Mutating a minibinder against DNA-deoxyinosine glycosylase

An arginine stands on a loop of DNA-deoxyinosine glycosylase from Bacillota, offering a partner a positive charge, a long side chain to lean on and a backbone that can form hydrogen bonds. It belongs to the site addressed here by a 91-residue minibinder. All structures and binding outcomes below are computed, and none comes from measurement.

Target sequence: MCKRIVGLDPIVFEDSKILIVGSMPSVISLKEQMYYANKTNRFWKVLEELYQESDKIKLLKTSHIALWDICHSCIRKTSADSEIKDIEPNDIQGLLETYKNIDKIICNGRTSYNTMKKYFPDIKTVYCPSTSSANARFSLEDLVKIYKKEIYE

Starting binder: QTEAEKYFEENKEYVKGKEEQVKYLKGVRTLEDLKNAIENFFEGDYDKEAKIEFKTLAFQALGHLKDKGIISYDSEFYDDLEKEIEKKINQ

Modelled complex:
């Protein structure tokens, strides 16, 4: 049975400078109401290495990083996370108009990047490899180097 | 106990409901072991959802072993492996 799911609200501050977007939260992230809550995901390990802070909200505040996903809602066919359909996008343009200090958007993964180009072709974005543990093409060390480059440059 | 087994034990909540797939991967120590585990799993009569779950678990184990320095591979190996598994899923 197909079911429409709704993603998470953005985590964003008045002084956020970088928005990092994924496509849609995992089942575990929705359950826990926090981005990248699946402990296998390396996203927080990457940021903790860069900022030496394990408190997620404090980390985002001090790094000036905001989080959101592109999909406001979508249809998932099963309880599995693998396929989504009928995407209703979040208002990324509206967020940027509200939080004017955001001047760089990093896409966490190819799906996020391609989806941003589809729904928001006029918004400049930068691709970074997915932090998912299934993305074995990139080691944690590789991800730290790549994200560091895009966050700091 | 292998590093792959340690990984799945440390992530027991994530692999809940996927224990059958995990059994094939617990003993993996080398790239050859991983290829054998893949062949053995796909000889079974599993549905497509189980096959997709196995792919995810296999690549999680692969990445963990690489992060621990136990195995090494380049991007060409990764791409070829991913394409091979996708063919098996869609057969």
């Amino acid at each position: 049975m197909c079911k429409r799911i709704v993603g998470l609200d953005p985590i964003v501050f008045e002084d956020s400078k970088i928005l990092i977007v994924g496509s849609m939260p995992s089942v575990i992230s929705l359950k826990e109401q926090m981005y990248y809550a699946n402990k296998t995901n390396r996203f927080w390990k990457v940021l903790e290495e860069l900022y030496q802070e394990s408190d997620k909200i404090k980390l985002l505040k001090t790094s000036h990083i905001a989080l959101w996903d592109i999909c406001h809602s979508c249809i998932r066919k099963t309880s599995a996370d693998s396929e989504i359909k009928d995407i209703e996008p979040n208002d990324i343009q509206g967020l940027l108009e509200t939080y004017k200090n955001i001047d760089k958007i990093i896409c966490n993964g190819r799906t996020s990047y391609n989806t941003m180009k589809k729904y928001f072709p006029d918004i400049k974005t930068v691709y970074c490899p997915s932090t998912s543990s299934a993305n074995a093409r990139f080691s944690l060390e590789d991800l730290v180097k790549i994200y560091k480059k895009e966050i700091y440059e | 106990q292998t590093e792959a087994e340690k990984y799945f034990e440390e992530n027991k909540e994530y692999v809940k409901g996927k224990e059958e797939q995990v059994k094939y991967l617990k003993g993996v120590r080398t790239l050859e072991d991983l290829k054998n585990a893949i062949e053995n799993f796909f000889e079974g009569d599993y549905d497509k959802e189980a096959k997709i779950e196995f792919k995810t678990l296999a690549f999680q184990a692969l990445g963990h072993l690489k992060d621990k320095g136990i195995i090494s591979y380049d991007s060409e190996f990764y791409d070829d492996l991913e394409k091979e598994i996708e063919k098996k899923i869609n057969q």

That arginine is the target's Arg137. At the start, binder Ser75, Tyr78 and Asp79 meet it from helix 5, while Phe59, Gln60, Leu62 and Tyr73 cover target Ser133, Ala134 and Ala136. Binder Asp67 reaches target Leu140, and binder Asn11 and Tyr14 rest on target Thr40. Each candidate is built on and compared with the reference, the best design so far. Its mutations are kept only if it becomes the new reference.

Problem 1. What does N11I/Y14T do in the binder loop after helix 1? Solution. Predicted affinity is about the same. Both positions still rest on target Thr40, and Thr14 hydrogen bonds to target Asn38 where the tyrosine packed against it. The polar contact may make up for the missing ring.

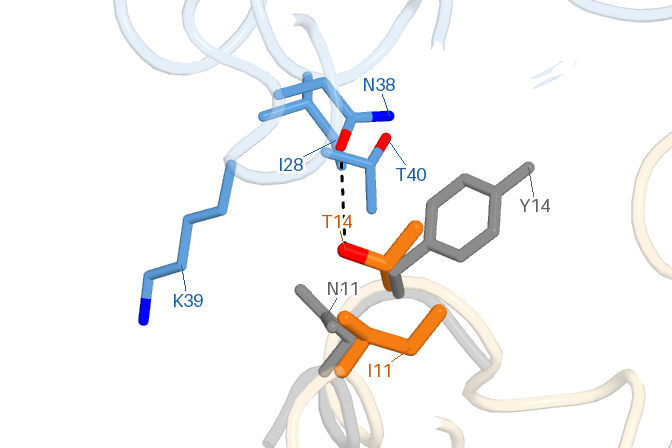
Binder mutations N11I/Y14T, with old side chains in gray, new ones in orange, and target Ile28, Asn38, Lys39 and Thr40 in blue. Only one of the repeated predictions is pictured each time, with dashes for its possible hydrogen bonds; the text goes by what most predictions agree on, which may be fewer bonds.

Problem 2. How does Q60F/Y78E fare in helices 4 and 5? Solution. Predicted affinity falls. In the reference, Gln60 hydrogen bonds to target Ser133, and Tyr78 lies against target Ala136 and Arg137. The candidate cannot be placed reliably on the target. Crowding at 60 or loss of the ring at 78 could be responsible, but the effects are not separated.

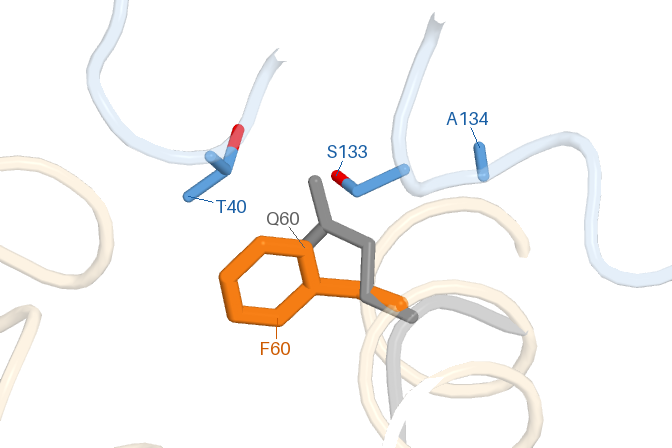
Q60F laid onto the reference pose, with target Thr40, Ser133 and Ala134.

Problem 3. What follows from S75L in helix 5? Solution. This candidate is expected to be a weaker binder. Ser75 hydrogen bonds to target Arg137 through its backbone, and with leucine the binding geometry becomes uncertain. Leucine has the same backbone groups, so that contact does not explain the result.

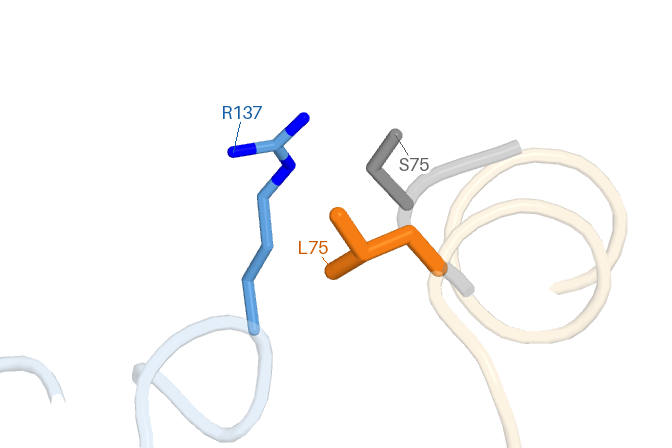
S75L beside target Arg137.

Problem 4. How does the calculation treat Q60S in helix 4? Solution. Predicted affinity rises sharply, and the candidate becomes the reference. Serine keeps glutamine's hydrogen bond and packing with target Ser133 but gives up packing on target Ala134. Elsewhere, binder Glu13 gains contact with target Ile28. A shorter polar side chain may let the surfaces settle together while still satisfying Ser133.

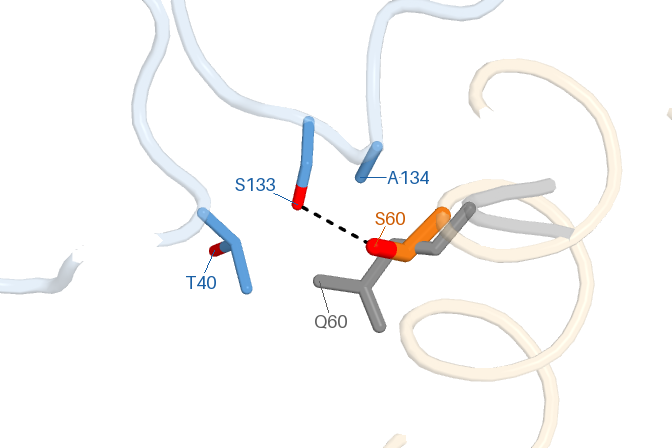
Q60S with target Thr40, Ser133 and Ala134.

Problem 5. What happens with S60M at the same position? Solution. The modelled interaction gets weaker. Methionine touches target Thr40, Ser133 and Ala134 but loses the hydrogen bond to Ser133. Binder Tyr14 shifts from target Thr40 to Ile28, while binder Tyr7 and Glu13 lose their respective contacts with those residues. The longer side chain appears to displace its neighbors.

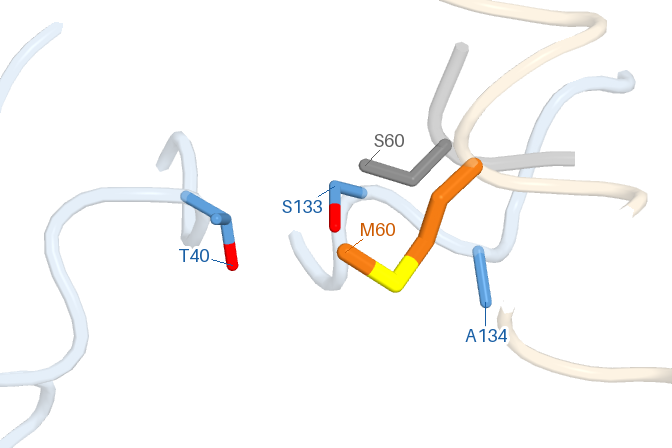
S60M with target Thr40, Ser133 and Ala134.

Problem 6. Does G63S, a turn further along helix 4, alter the prediction? Solution. Predicted affinity holds roughly level. Glycine only grazes target Ala136, whereas serine packs against it and hydrogen bonds to target Arg42. There seems to be room for a small side chain, though the added contacts bring no clear benefit.

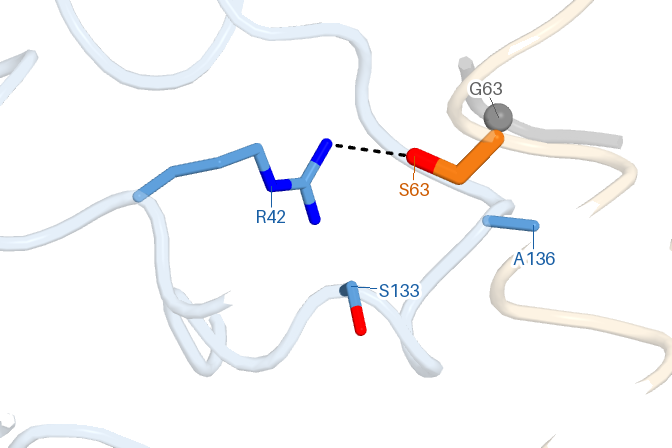
G63S among target Arg42, Ser133 and Ala136.

Problem 7. What is the effect of Y7R/E10D in helix 1? Solution. Predicted affinity is much lower. In the reference, Tyr7 rests on target Thr40 and the Glu10 backbone hydrogen bonds to target Lys39. No dependable arrangement emerges for the candidate. Replacing a ring with a positive charge near that lysine may be costly, but neither mutation is tested alone.

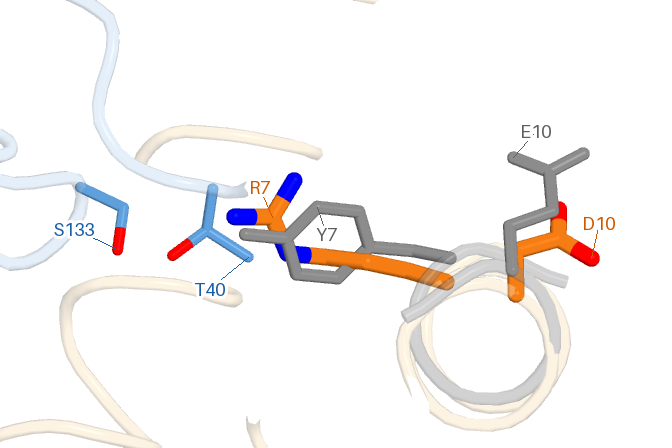
Y7R/E10D with target Thr40 and Ser133.

Problem 8. How does N11T/E49L, pairing a loop position with one in helix 4, compare? Solution. It is strongly disfavored by the calculation. Thr11 keeps asparagine's contact with target Thr40, but Leu49 finds no lasting partner where glutamate met target Ser79. Binder Tyr73 also stops packing against target Ala136. Leucine may suit the polar loop around Ser79 poorly, although the threonine could share the blame.

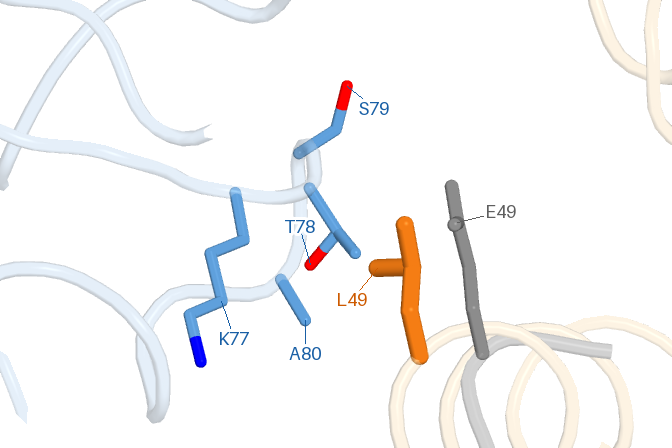
E49L with target Lys77, Thr78, Ser79 and Ala80.

Problem 9. What comes of Y78W in helix 5? Solution. The modelled interaction is about as strong as before. Like tyrosine, tryptophan covers target Ala136 and Arg137, and binder Ser75 gains packing on that arginine. However, binder Leu62 and Tyr73 lose their packing on Ala136, and binder Asp67 loses its hydrogen bond to the target Leu140 backbone. The larger ring seems merely to redistribute contacts.

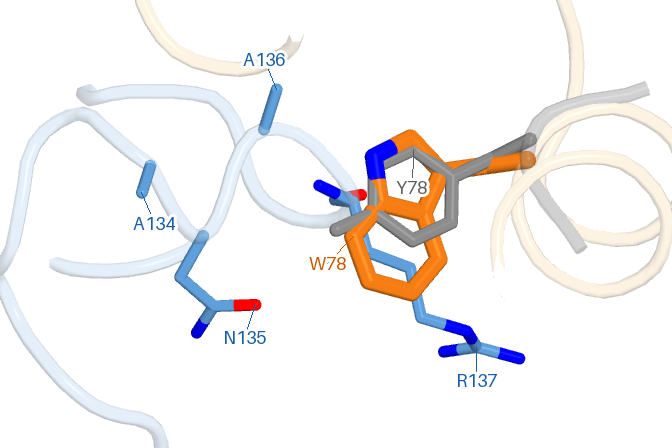
Y78W with target Ala134, Asn135, Ala136 and Arg137.

Problem 10. Where does F59M in helix 4 leave the design? Solution. Predicted affinity hardly moves. Methionine takes over phenylalanine's contact with target Ala134, suggesting that a nonpolar chain can stand in for the ring. Binder Tyr78 gains a hydrogen bond to that alanine's backbone, while binder Leu62, Asp67 and Tyr73 lose the same contacts as in the previous candidate.

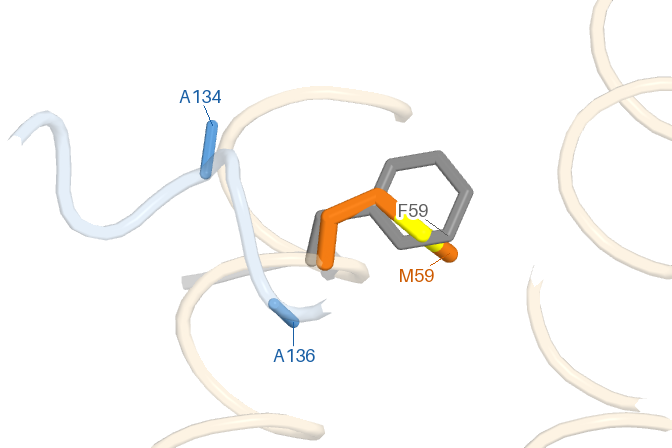
F59M beside target Ala134 and Ala136.

Problem 11. What does K48Y/S75P do in helices 4 and 5? Solution. Predicted affinity is lower. Tyr48 reaches target Thr78 where lysine had no stable partner, and Pro75 sits against target Arg137, which serine only brushes in the reference. Binder Asp67 loses its bond to target Leu140. Proline's backbone constraints might outweigh the added packing, but its role is not isolated.

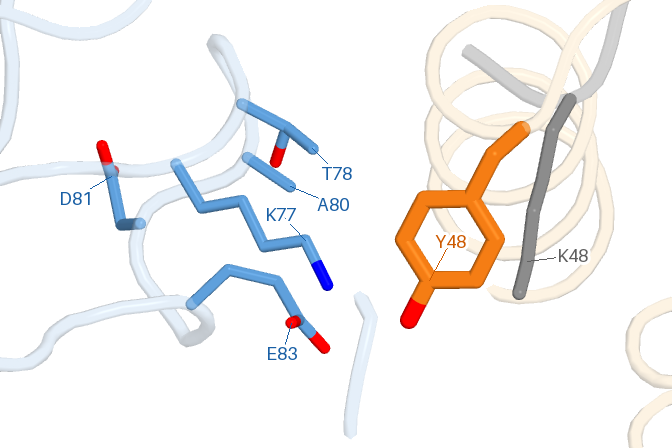
K48Y with target Lys77, Thr78, Ala80, Asp81 and Glu83.

Problem 12. How does the design respond to D67I in helix 4? Solution. The modelled interaction gets much weaker. Isoleucine's side chain cannot reproduce aspartate's hydrogen bond to the target Leu140 backbone, and the binder's placement becomes unreliable. Other candidates lose that bond at little cost, so the trouble may lie in putting a branched, nonpolar group here.

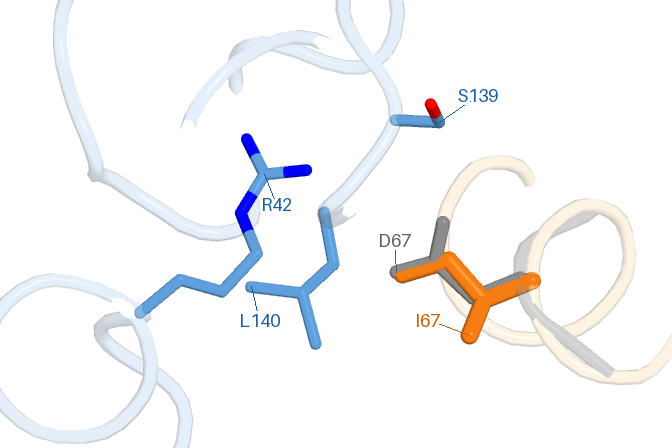
D67I laid onto the reference pose, with target Arg42, Ser139 and Leu140.

Problem 13. What results from E49R/D79N in helices 4 and 5? Solution. Predicted affinity falls steeply. Glu49's packing on target Ser79 gives way to a glancing contact between Arg49 and target Thr78. Asp79's salt bridge with target Arg137 becomes a hydrogen bond from neutral asparagine. The binder also loses Asp67's bond to target Leu140 and Tyr73's packing on target Ala136. Lost charge pairing is a plausible cause, though either mutation could contribute.

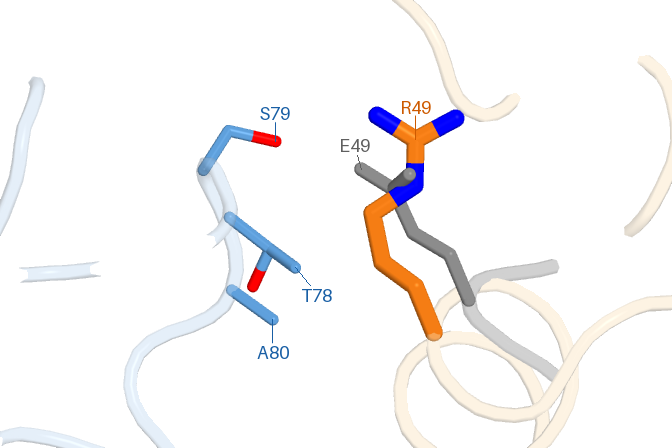
E49R with target Thr78, Ser79 and Ala80.

Problem 14. Does K83E in helix 5 shift the result? Solution. The calculation has no clear preference. Neither side chain makes lasting contact with the target, which probably explains why the charge reversal is tolerated. The bond from binder Asp67 to target Leu140 again disappears.

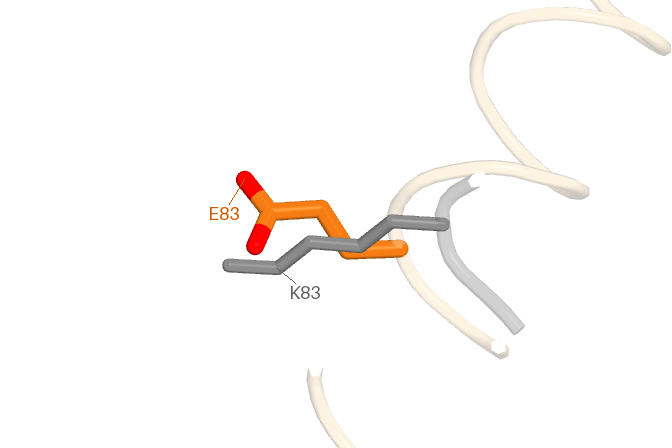
K83E, with no target residue near enough to draw.

Problem 15. How does N11Q fare in the loop after helix 1? Solution. The candidate is expected to be a far weaker binder. Asparagine nestles against target Thr40, while glutamine yields no trustworthy model of the complex. Both carry an amide, so the extra length may be at fault, consistent with the tolerance of isoleucine alongside Y14T.

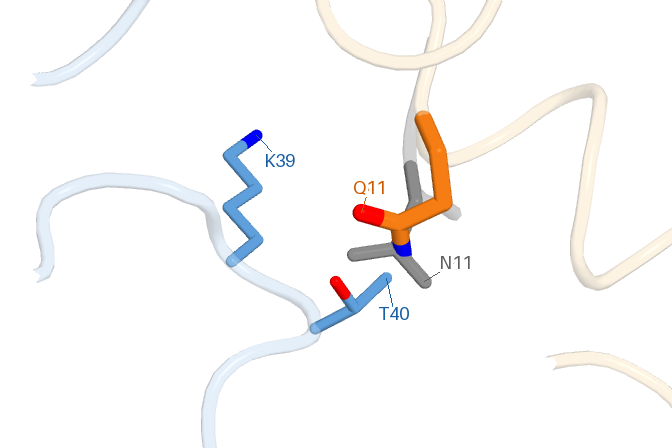
N11Q beside target Lys39 and Thr40.

Problem 16. What is the effect of Y78H in helix 5? Solution. Predicted affinity is higher, and Y78H joins Q60S in the reference. Histidine preserves tyrosine's packing on target Ala136 and Arg137 and adds a hydrogen bond to the arginine's backbone. Binder Asp79 now packs against that arginine too. The compact ring may position a polar atom where tyrosine and tryptophan do not.

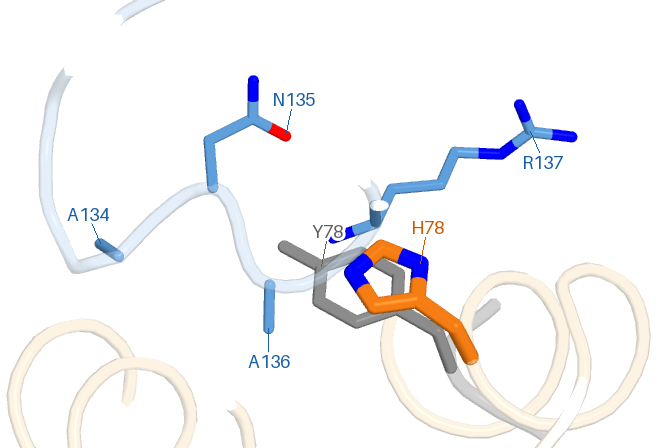
Y78H with target Ala134, Asn135, Ala136 and Arg137.

Problem 17. What happens with Y14W/K66R, in the loop after helix 1 and in helix 4? Solution. The pair is favored by the calculation and enters the reference. Tyr14 touched only target Thr40, whereas the broader Trp14 also spans target Ile28 and Asn38. Unlike the unengaged lysine, Arg66 hydrogen bonds to the backbones of target Ala136 and Phe138 and lies against target Ser139, although it nears the like charge of target Arg42. Binder Ser60 gains a bond to the target Ala134 backbone. Either mutation, or both, may supply the gain.

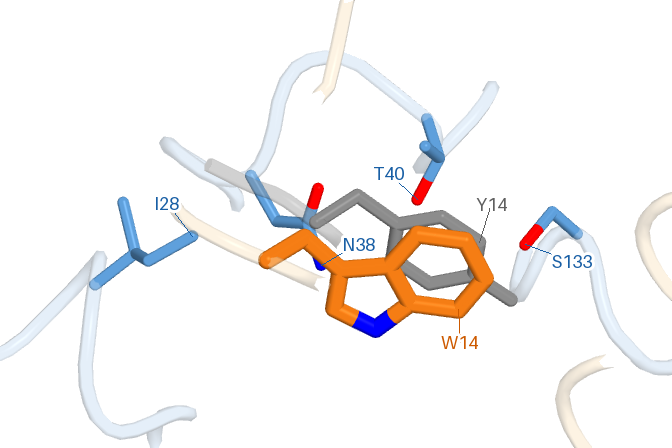
Y14W with target Ile28, Asn38, Thr40 and Ser133.

The best design overall carries Y14W/Q60S/K66R/Y78H. Its interface is modelled with confidence, and its predicted affinity is far higher than that of the starting binder.

Final binder: QTEAEKYFEENKEWVKGKEEQVKYLKGVRTLEDLKNAIENFFEGDYDKEAKIEFKTLAFSALGHLRDKGIISYDSEFHDDLEKEIEKKINQ

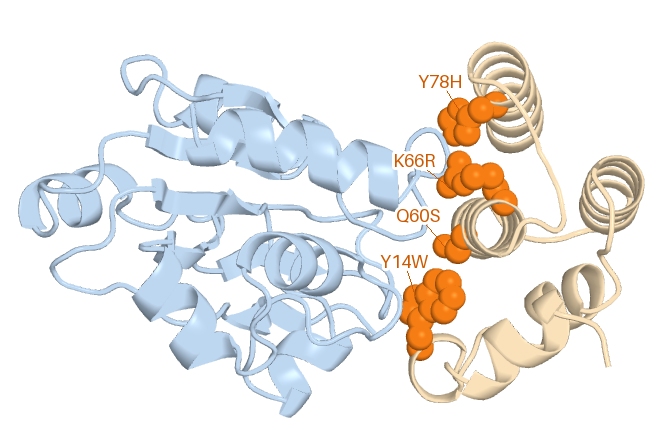
The final complex, with the target pale blue, the binder pale orange and side chains that differ from the start shown as orange spheres.

The predictions favor a binder that combines packing with hydrogen bonds along the target loop from Ser133 to Ser139. The clearest preferences are a small polar serine at binder position 60 and a histidine at 78. Around them, the favored design keeps nonpolar side chains at 59 and 62 against the target's alanines, and an acid at 79 opposite target Arg137. Tryptophan at 14 and arginine at 66 are favored as a pair, with the tryptophan joining binder Tyr7 and Asn11 on a second patch around target Thr40.

The calculation disfavors long side chains at binder position 60, glutamine at 11, isoleucine at 67 and leucine at 75. Replacing binder Tyr7, Glu10, Glu49 or Asp79 also looks risky, though that evidence comes only from paired mutations. Extra contacts alone do not reliably raise predicted affinity, so each should be weighed against what it displaces.